User: The target is a DUF7770 domain-containing protein from Pleosporales.

Target sequence: MGDHRIVTHIRVVVHTLGPMGSQSQQSDNHWSIYLLVGNNQSVRINMAAEPGYVTGNLEINSYNYVLTNSAVKYWDYETVGGLTVSHIVNLIYSYRRHLYNMSGGGSGCRYWVWVILSDLAKQGWLKDGNAPNHLWPILHFRYSLTGAQTSLAMVQGEFVNE

Starting binder: MKSFEEKMKEFDALLKAWVAATDRRSARRAHREVVEFQRRPEYSSAQRLQEFSFYDSKYGDEIMEKIFRYQ

Computed backbone of the complex, before any changes:
């Protein structure tokens, strides 16, 4: 039925999409969520869009690693005991969080990540209910290949009307 | 005032209505009622885990099919 592995942490990851040109240290970013399930395993939850398209595609995949090579930085949020991958996946689909349109030229993954973390906090499934407030300002930066930060205004996508 | 057993019977009835729905309007209404039930402020985090475990074990595949068919 569902994936019953116990999630210990929600890992929010900022990825590099590669340099903005030859020898540039600037990087475009993408953000995704990893559910840490122990045994050097994770489940990635990713809202993706094809270049030039706004329609989001929710991707859920298992991996035998806990930190992807494309990660520039990450933040971990501890979960309550007994939380499984299937609890989180069912919450996401039940709340129609898979129905999401990027905006601003296919941007908006930062807002989606914040909404997911907020949903988890509202369920009481994070040990620190203040986690979304901690993450919000962190999402207002672009992160270089070396981890340096420059301010980046939020570009919100939109959830499809219920 | 309601016991958790009584709440789960109510939740089961809402899920049954969702599974039984055969058109978009009734499926969307049933879906909304399930979400509204789950958002009631009196539930603990442990109770919400139990609700989603019940949801997944008894109805998960059928509910997922309804979500995608009538989204």
């Amino acid at each position: 039925m569902g994936d019953h592995r116990i999630v210990t942490h929600i890992r929010v990851v900022v990825h590099t999409l590669g340099p903005m040109g030859s020898q540039s240290q600037q990087s475009d970013n993408h953000w995704s969520i990893y559910l840490l399930v122990g045994n050097n395993q994770s489940v990635r939850i990713n809202m993706a869009a094809e270049p030039g398209y706004v329609t989001g595609n929710l991707e859920i995949n298992s991996y035998n690693y806990v930190l992807t090579n494309s990660a520039v930085k990450y933040w971990d949020y501890e979960t309550v005991g007994g939380l499984t991958v299937s609890h989180i996946v069912n919450l996401i689909y039940s709340y129609r969080r898979h129905l999401y349109n990027m905006s601003g030229g296919g941007s908006g993954c930062r807002y989606w990540v914040w909404v997911i973390l907020s949903d988890l906090a509202k369920q009481g499934w994070l040990k620190d209910g203040n986690a979304p407030n901690h993450l919000w300002p962190i999402l207002h930066f672009r992160y270089s290949l070396t981890g340096a930060q420059t301010s980046l205004a939020m570009v919100q996508g939109e959830f499809v009307n219920e | 005032m309601k016991s958790f057993e009584e709440k789960m019977k109510e939740f089961d009835a809402l899920l049954k209505a969702w599974v039984a729905a055969t058109d978009r309007r009734s499926a969307r209404r049933a879906h909304r009622e399930v979400v509204e039930f789950q958002r009631r402020p009196e539930y603990s985090s442990a109770q919400r885990l139990q609700e989603f475990s019940f949801y997944d074990s008894k109805y998960g595949d059928e509910i997922m099919e309804k979500i995608f068919r009538y989204q």

Reply: Every structure and outcome here is a computed prediction, not a measurement.

User: Will the target be bound less tightly with tryptophan in place of Arg39, in the binder's second helix?

Reply: Yes, far less tightly, by prediction. Arg39 rests against the target's Tyr95, near the like-charged Arg97. Tryptophan removes that charge and adds contact with target Lys122, but the binder's Phe68 loses target His98. The bulky ring may shift the fit.

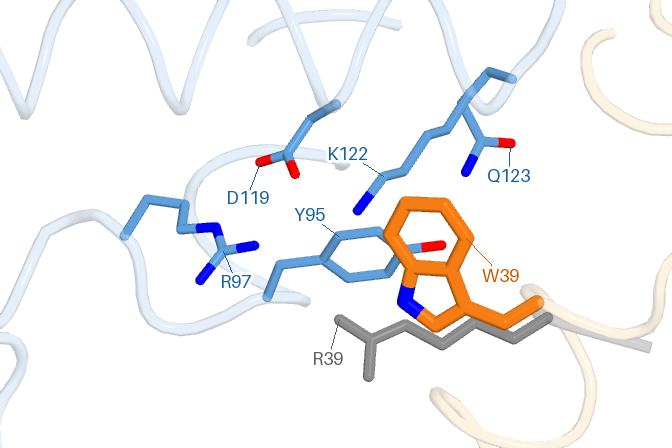
Tryptophan (orange) in place of Arg39 (gray), with target residues in blue, including Tyr95, Arg97 and Lys122. Each close-up shows one of several predicted models, with close polar atoms joined by dashes; the text goes by what most predictions agree on, which may be fewer bonds.

User: Should tyrosine in place of Leu49, in the third helix, go into affinity maturation?

Reply: No; it seems to undermine predicted binding severely. Leu49 nestles against the target's Leu83, His87 and Trp125, and its backbone hydrogen-bonds to His87. Tyrosine yields no reliable pose, perhaps because it overfills this largely hydrophobic patch.

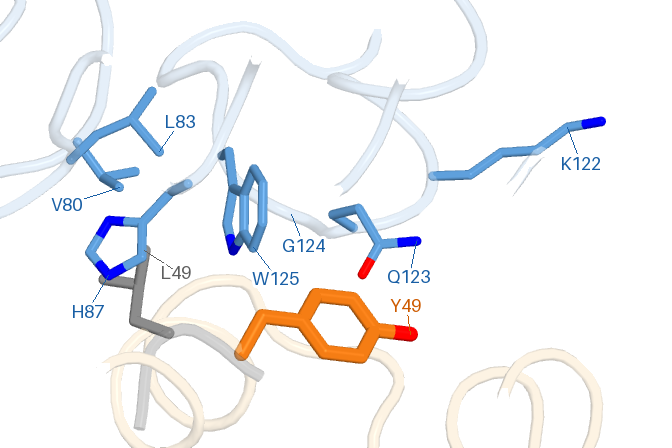
Tyrosine in place of Leu49, overlaid on the earlier pose, with target Leu83, His87 and Trp125.

User: Does glycine in place of Ser45, also in the third helix, weaken or strengthen the grip?

Reply: It strengthens the predicted grip and becomes the baseline. Serine's contact with target Gly124 goes, while the backbone hydrogen bond to target Trp125 stays. Having no side chain may let the backbone sit more comfortably against this target loop.

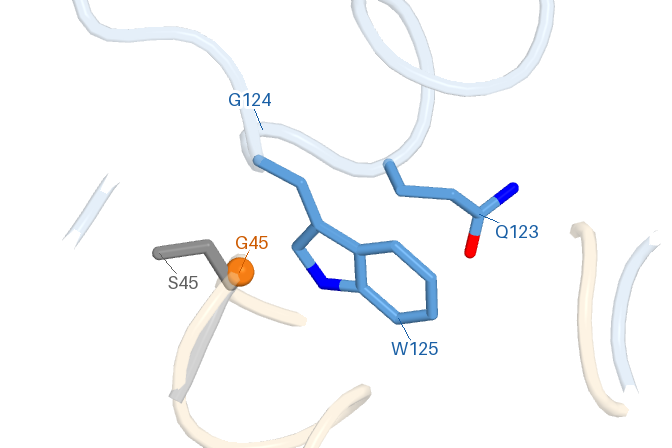
Glycine in place of Ser45, with target Gln123, Gly124 and Trp125.

User: Is binding looser with arginine in place of both Ser44 and Phe52?

Reply: Yes, much looser in the model, with no dependable pose. Ser44, in a loop, only grazes target Gln123, whereas Phe52, in the third helix, lies against target Asn90, Leu91 and Trp125. Charge in that greasy site is the likelier problem, though the edits are not separated.

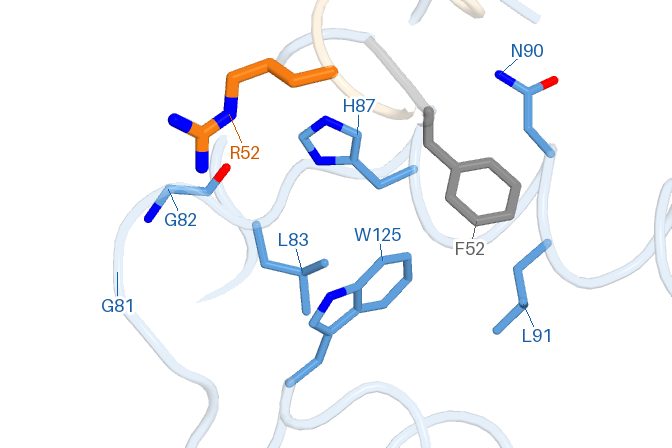
Arginine in place of Phe52, overlaid on the earlier pose, with target Asn90, Leu91 and Trp125.

User: Are glutamate in place of Arg32 and asparagine in place of Gln38, both in the second helix, worth taking forward?

Reply: They are optional; predicted binding seems unaffected, so the baseline stays. Position 32 loses its salt bridge to target Glu162, while position 38 trades a hydrogen bond with target Ser94 for bonds to Tyr95 and Gln123. Hydrogen bonds also come and go elsewhere, so gains and losses may cancel.

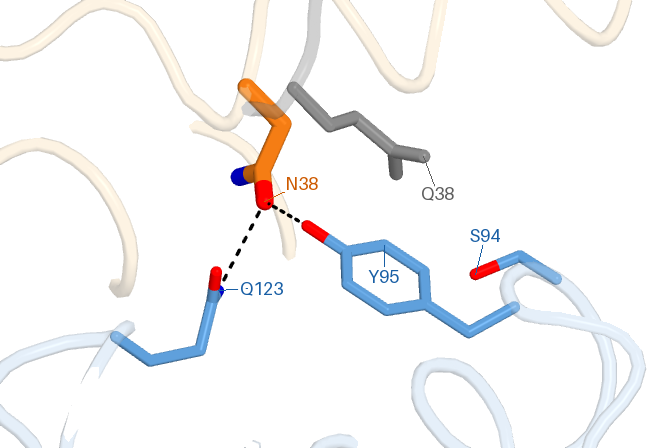
Asparagine in place of Gln38, with target Ser94, Tyr95 and Gln123.

User: What does glutamine in place of Tyr55, in the third helix, do to the grip?

Reply: It weakens the predicted grip sharply. Tyr55 leans on target Asn90, and with glutamine no convincing pose emerges. A flexible polar side chain may be a poor substitute for the ring's broad surface.

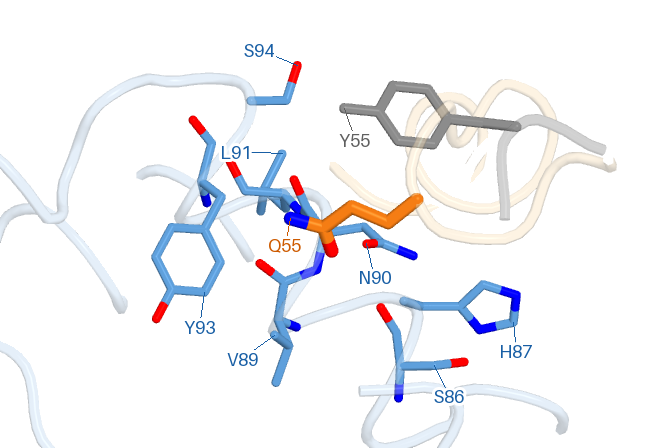
Glutamine in place of Tyr55, overlaid on the earlier pose, with target Asn90 and Ser94.

User: Will the target be held less tightly with serine in place of Gly45 and phenylalanine in place of Tyr55?

Reply: Yes, far less tightly, as modelled. Serine again touches target Gly124, undoing the earlier favorable edit. Phenylalanine, lacking the hydroxyl, leaves target Asn90 and just brushes Ser94, while the binder's Met64 picks up Asn90. Both edits may contribute.

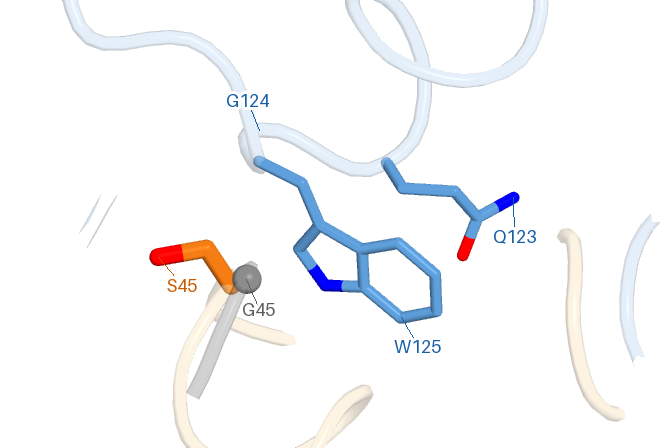
Serine in place of Gly45, with target Gln123, Gly124 and Trp125.

User: Should isoleucine in place of His31, in the second helix, go forward?

Reply: No; computed binding suffers badly. His31 touches target Ser94 and Arg96 and hydrogen-bonds to the Ser94 backbone. Isoleucine, whose side chain cannot hydrogen-bond, keeps only the Ser94 contact. Other contacts rearrange too, suggesting that histidine helps set the binder's position.

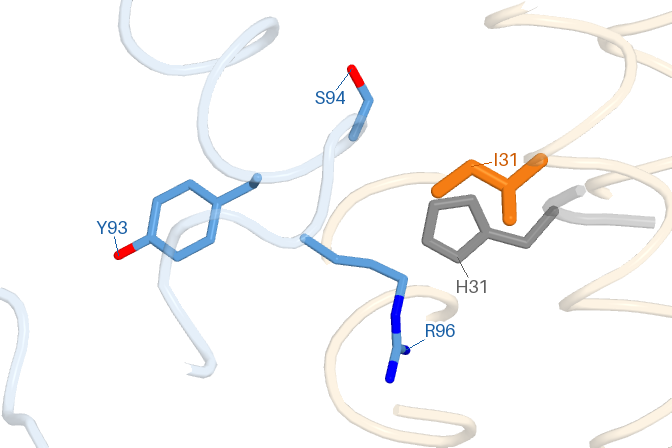
Isoleucine in place of His31, with target Tyr93, Ser94 and Arg96.

User: Does leucine in place of Gly45 weaken or strengthen the hold?

Reply: It greatly weakens the predicted hold. Glycine's backbone bonds to target Trp125, whereas leucine leaves no trustworthy pose. This fits the idea that there is little room for a side chain here.

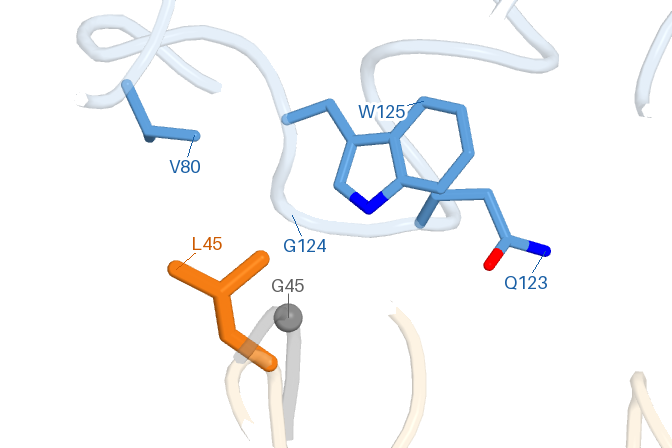
Leucine in place of Gly45, with target Gln123, Gly124 and Trp125.

User: Is the target bound less tightly with isoleucine in place of Val35, in the second helix?

Reply: Yes, much less tightly, according to the prediction. Both side chains sit against target Tyr95, and the binder's Arg28 even gains a hydrogen bond to the backbone of target Asn161. The contacts do not explain the drop.

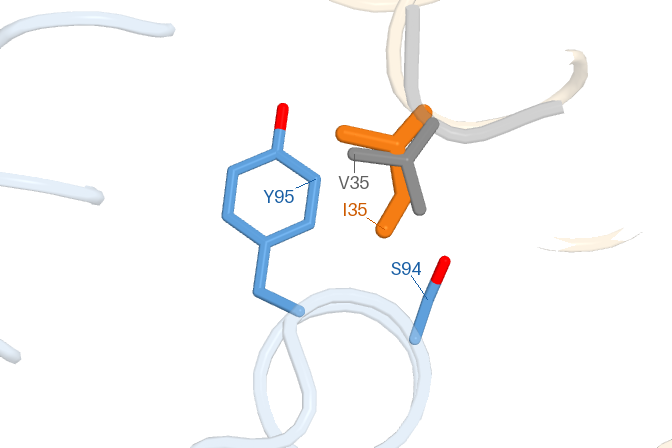
Isoleucine in place of Val35, with target Ser94 and Tyr95.

User: Should the next baseline include glutamate in place of Asp56, in the third helix, and methionine in place of the terminal Gln71?

Reply: No; together they seem to cut predicted binding heavily. Position 56 switches its hydrogen bond from target Asn90 to Ser86. Methionine keeps the backbone bond to target Arg96 but loses glutamine's hydrogen bond to His98 and contact with Leu99. This round cannot apportion the loss.

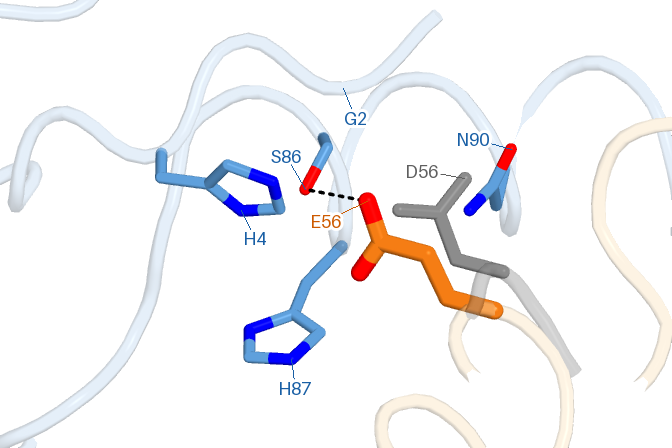
Glutamate in place of Asp56, with target Ser86 and Asn90.

User: How does phenylalanine in place of Gln71 affect the grip?

Reply: It weakens the modelled grip drastically, and the pose becomes uncertain. Like methionine, phenylalanine has no amide to bond with target His98, so this end of the binder probably needs a polar side chain.

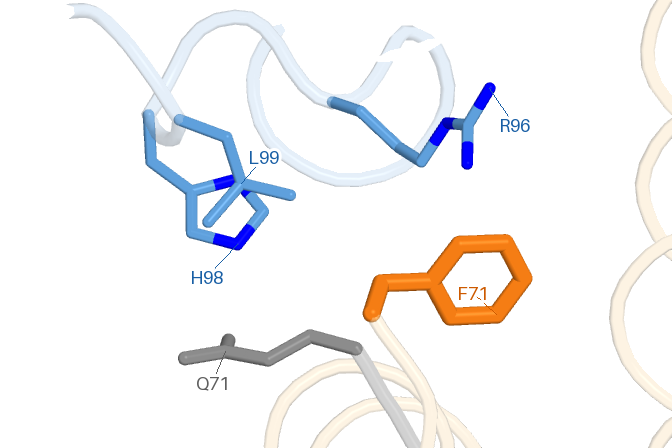
Phenylalanine in place of Gln71, with target Arg96, His98 and Leu99.

User: Will binding loosen with glutamate in place of Met64, in the third helix?

Reply: Yes, it is expected to loosen greatly. Methionine covers target Tyr93, while glutamate merely skims target Met1, and the binder's Tyr55 loses target Asn90. A carboxylate presumably suits the aromatic surface poorly.

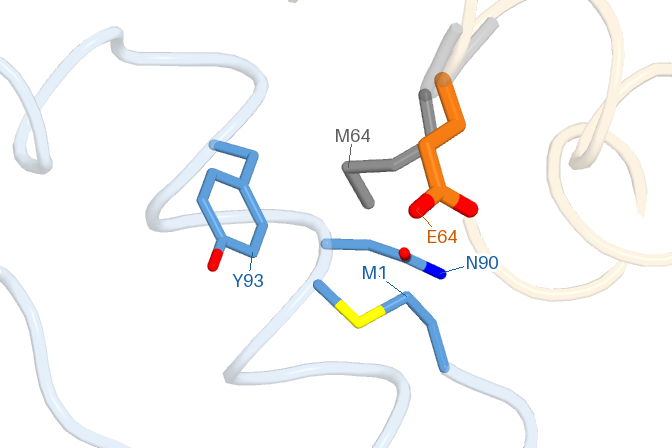
Glutamate in place of Met64, with target Met1, Asn90 and Tyr93.

User: Does tyrosine in place of Arg39 belong in affinity maturation?

Reply: No; predicted binding declines, though less than with tryptophan. Tyrosine likewise keeps target Tyr95, reaches Lys122 and removes the positive charge near Arg97. Aromatic bulk seems unwelcome despite the added contact.

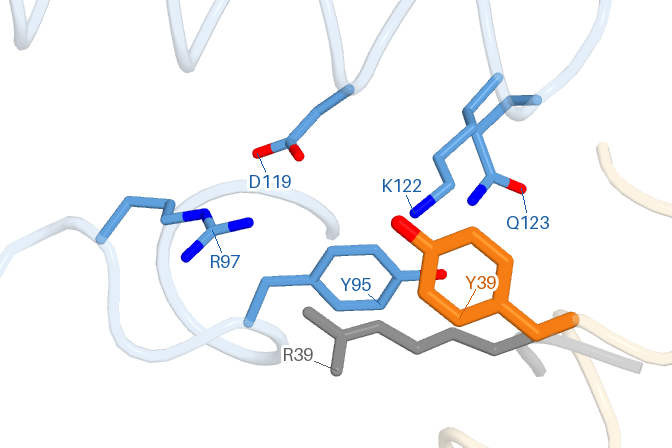
Tyrosine in place of Arg39, with target Tyr95, Arg97 and Lys122.

User: Do asparagine in place of Gly45 and serine in place of Phe68, late in the third helix, weaken or strengthen the grip?

Reply: They weaken it severely in the prediction, leaving no credible pose. Asparagine may crowd the approach to target Trp125, and serine removes the ring that lies against target Tyr93 and His98. Either could be responsible.

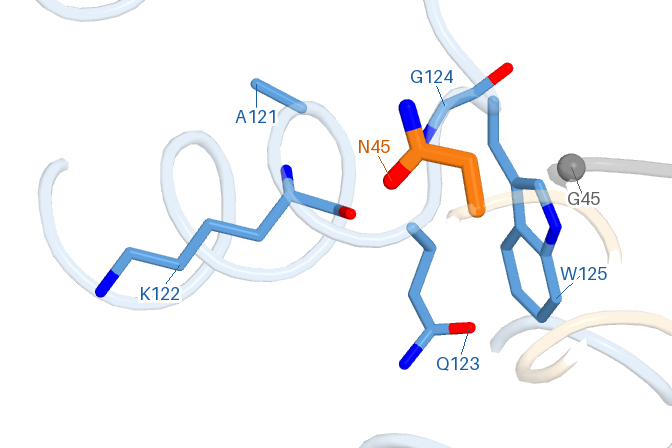
Asparagine in place of Gly45, with target Gln123, Gly124 and Trp125.

User: Will the target be bound less tightly with aspartate in place of Arg39 and glutamate in place of Asp56?

Reply: No, more tightly, by prediction, and the pair joins the baseline. Aspartate hydrogen-bonds to target Tyr95 and removes the like charge near Arg97. The longer glutamate gives up target Asn90 but hydrogen-bonds to His4, Ser86 and the backbone of Gly2. The binder's Tyr55 also leaves Asn90. Neither edit is tested alone, so the credit is shared.

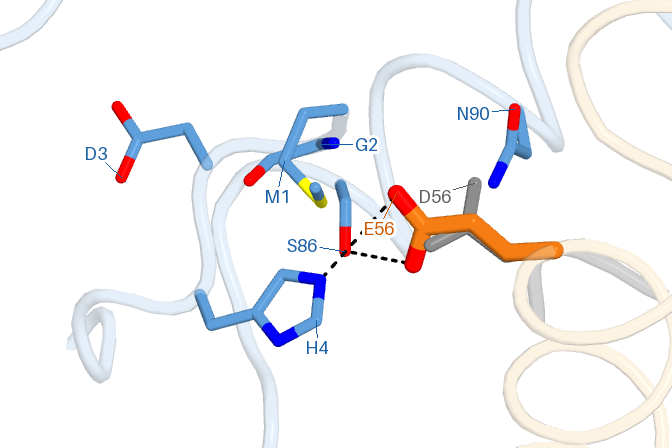
Glutamate in place of Asp56, with target Gly2, His4, Ser86 and Asn90.

User: On this baseline, should isoleucine in place of His31 go forward?

Reply: No; predicted binding again falls steeply, this time without a reliable pose. Histidine's bond to the target's Ser94 backbone and its contact with Arg96 appear important on both baselines.

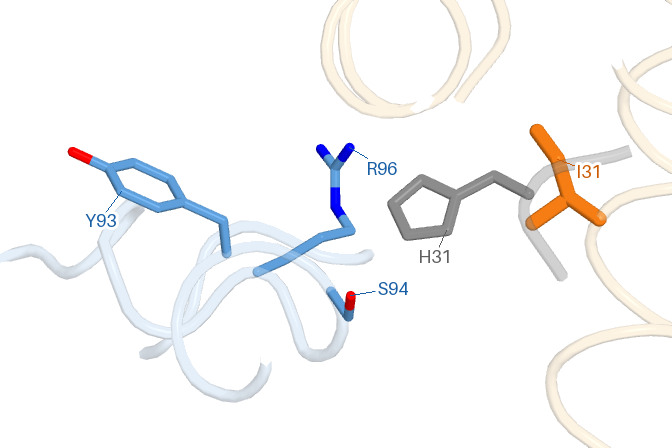
Isoleucine in place of His31, with target Tyr93, Ser94 and Arg96.

User: Which design is best overall?

Reply: The one carrying Asp39, Gly45 and Glu56. It is predicted to bind far better than the start, with a confidently modelled interface.

Final binder: MKSFEEKMKEFDALLKAWVAATDRRSARRAHREVVEFQDRPEYSGAQRLQEFSFYESKYGDEIMEKIFRYQ

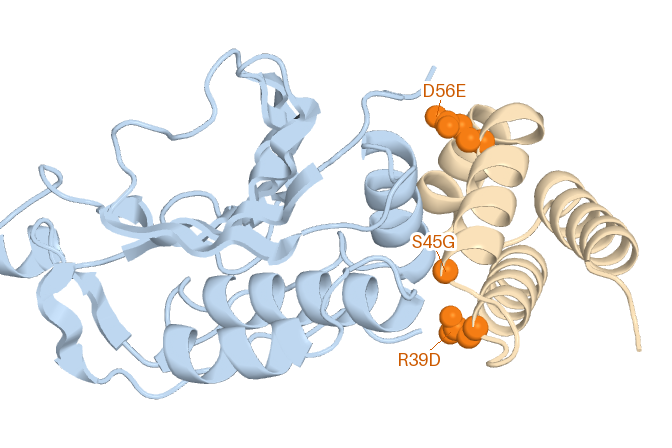
The final complex, with the target pale blue, the binder pale orange and the changed side chains as orange spheres.

User: What does this target want from a binder?

Reply: The predictions favor a hydrophobic face on the binder's third helix: Leu49 and Phe52 against the target's Leu83, His87, Leu91 and Trp125, and Met64, Ile67 and Phe68 against its Tyr93. They favor glycine at 45, whose backbone bonds to target Trp125, and valine at 35, beside target Tyr95.

Around these, they favor hydrogen-bonding side chains: His31 to the target's Ser94 backbone, Gln71 to its His98 and, as a pair, Asp39 to its Tyr95 and Glu56 to its Gly2, His4 and Ser86. Tyrosine remains the preferred residue at 55, although its final contacts do not show why.

They disfavor added bulk at 35, 45 and 49, aromatic rings at 39, hydrophobic replacements at 31 and 71, and charge at 64 and probably 52.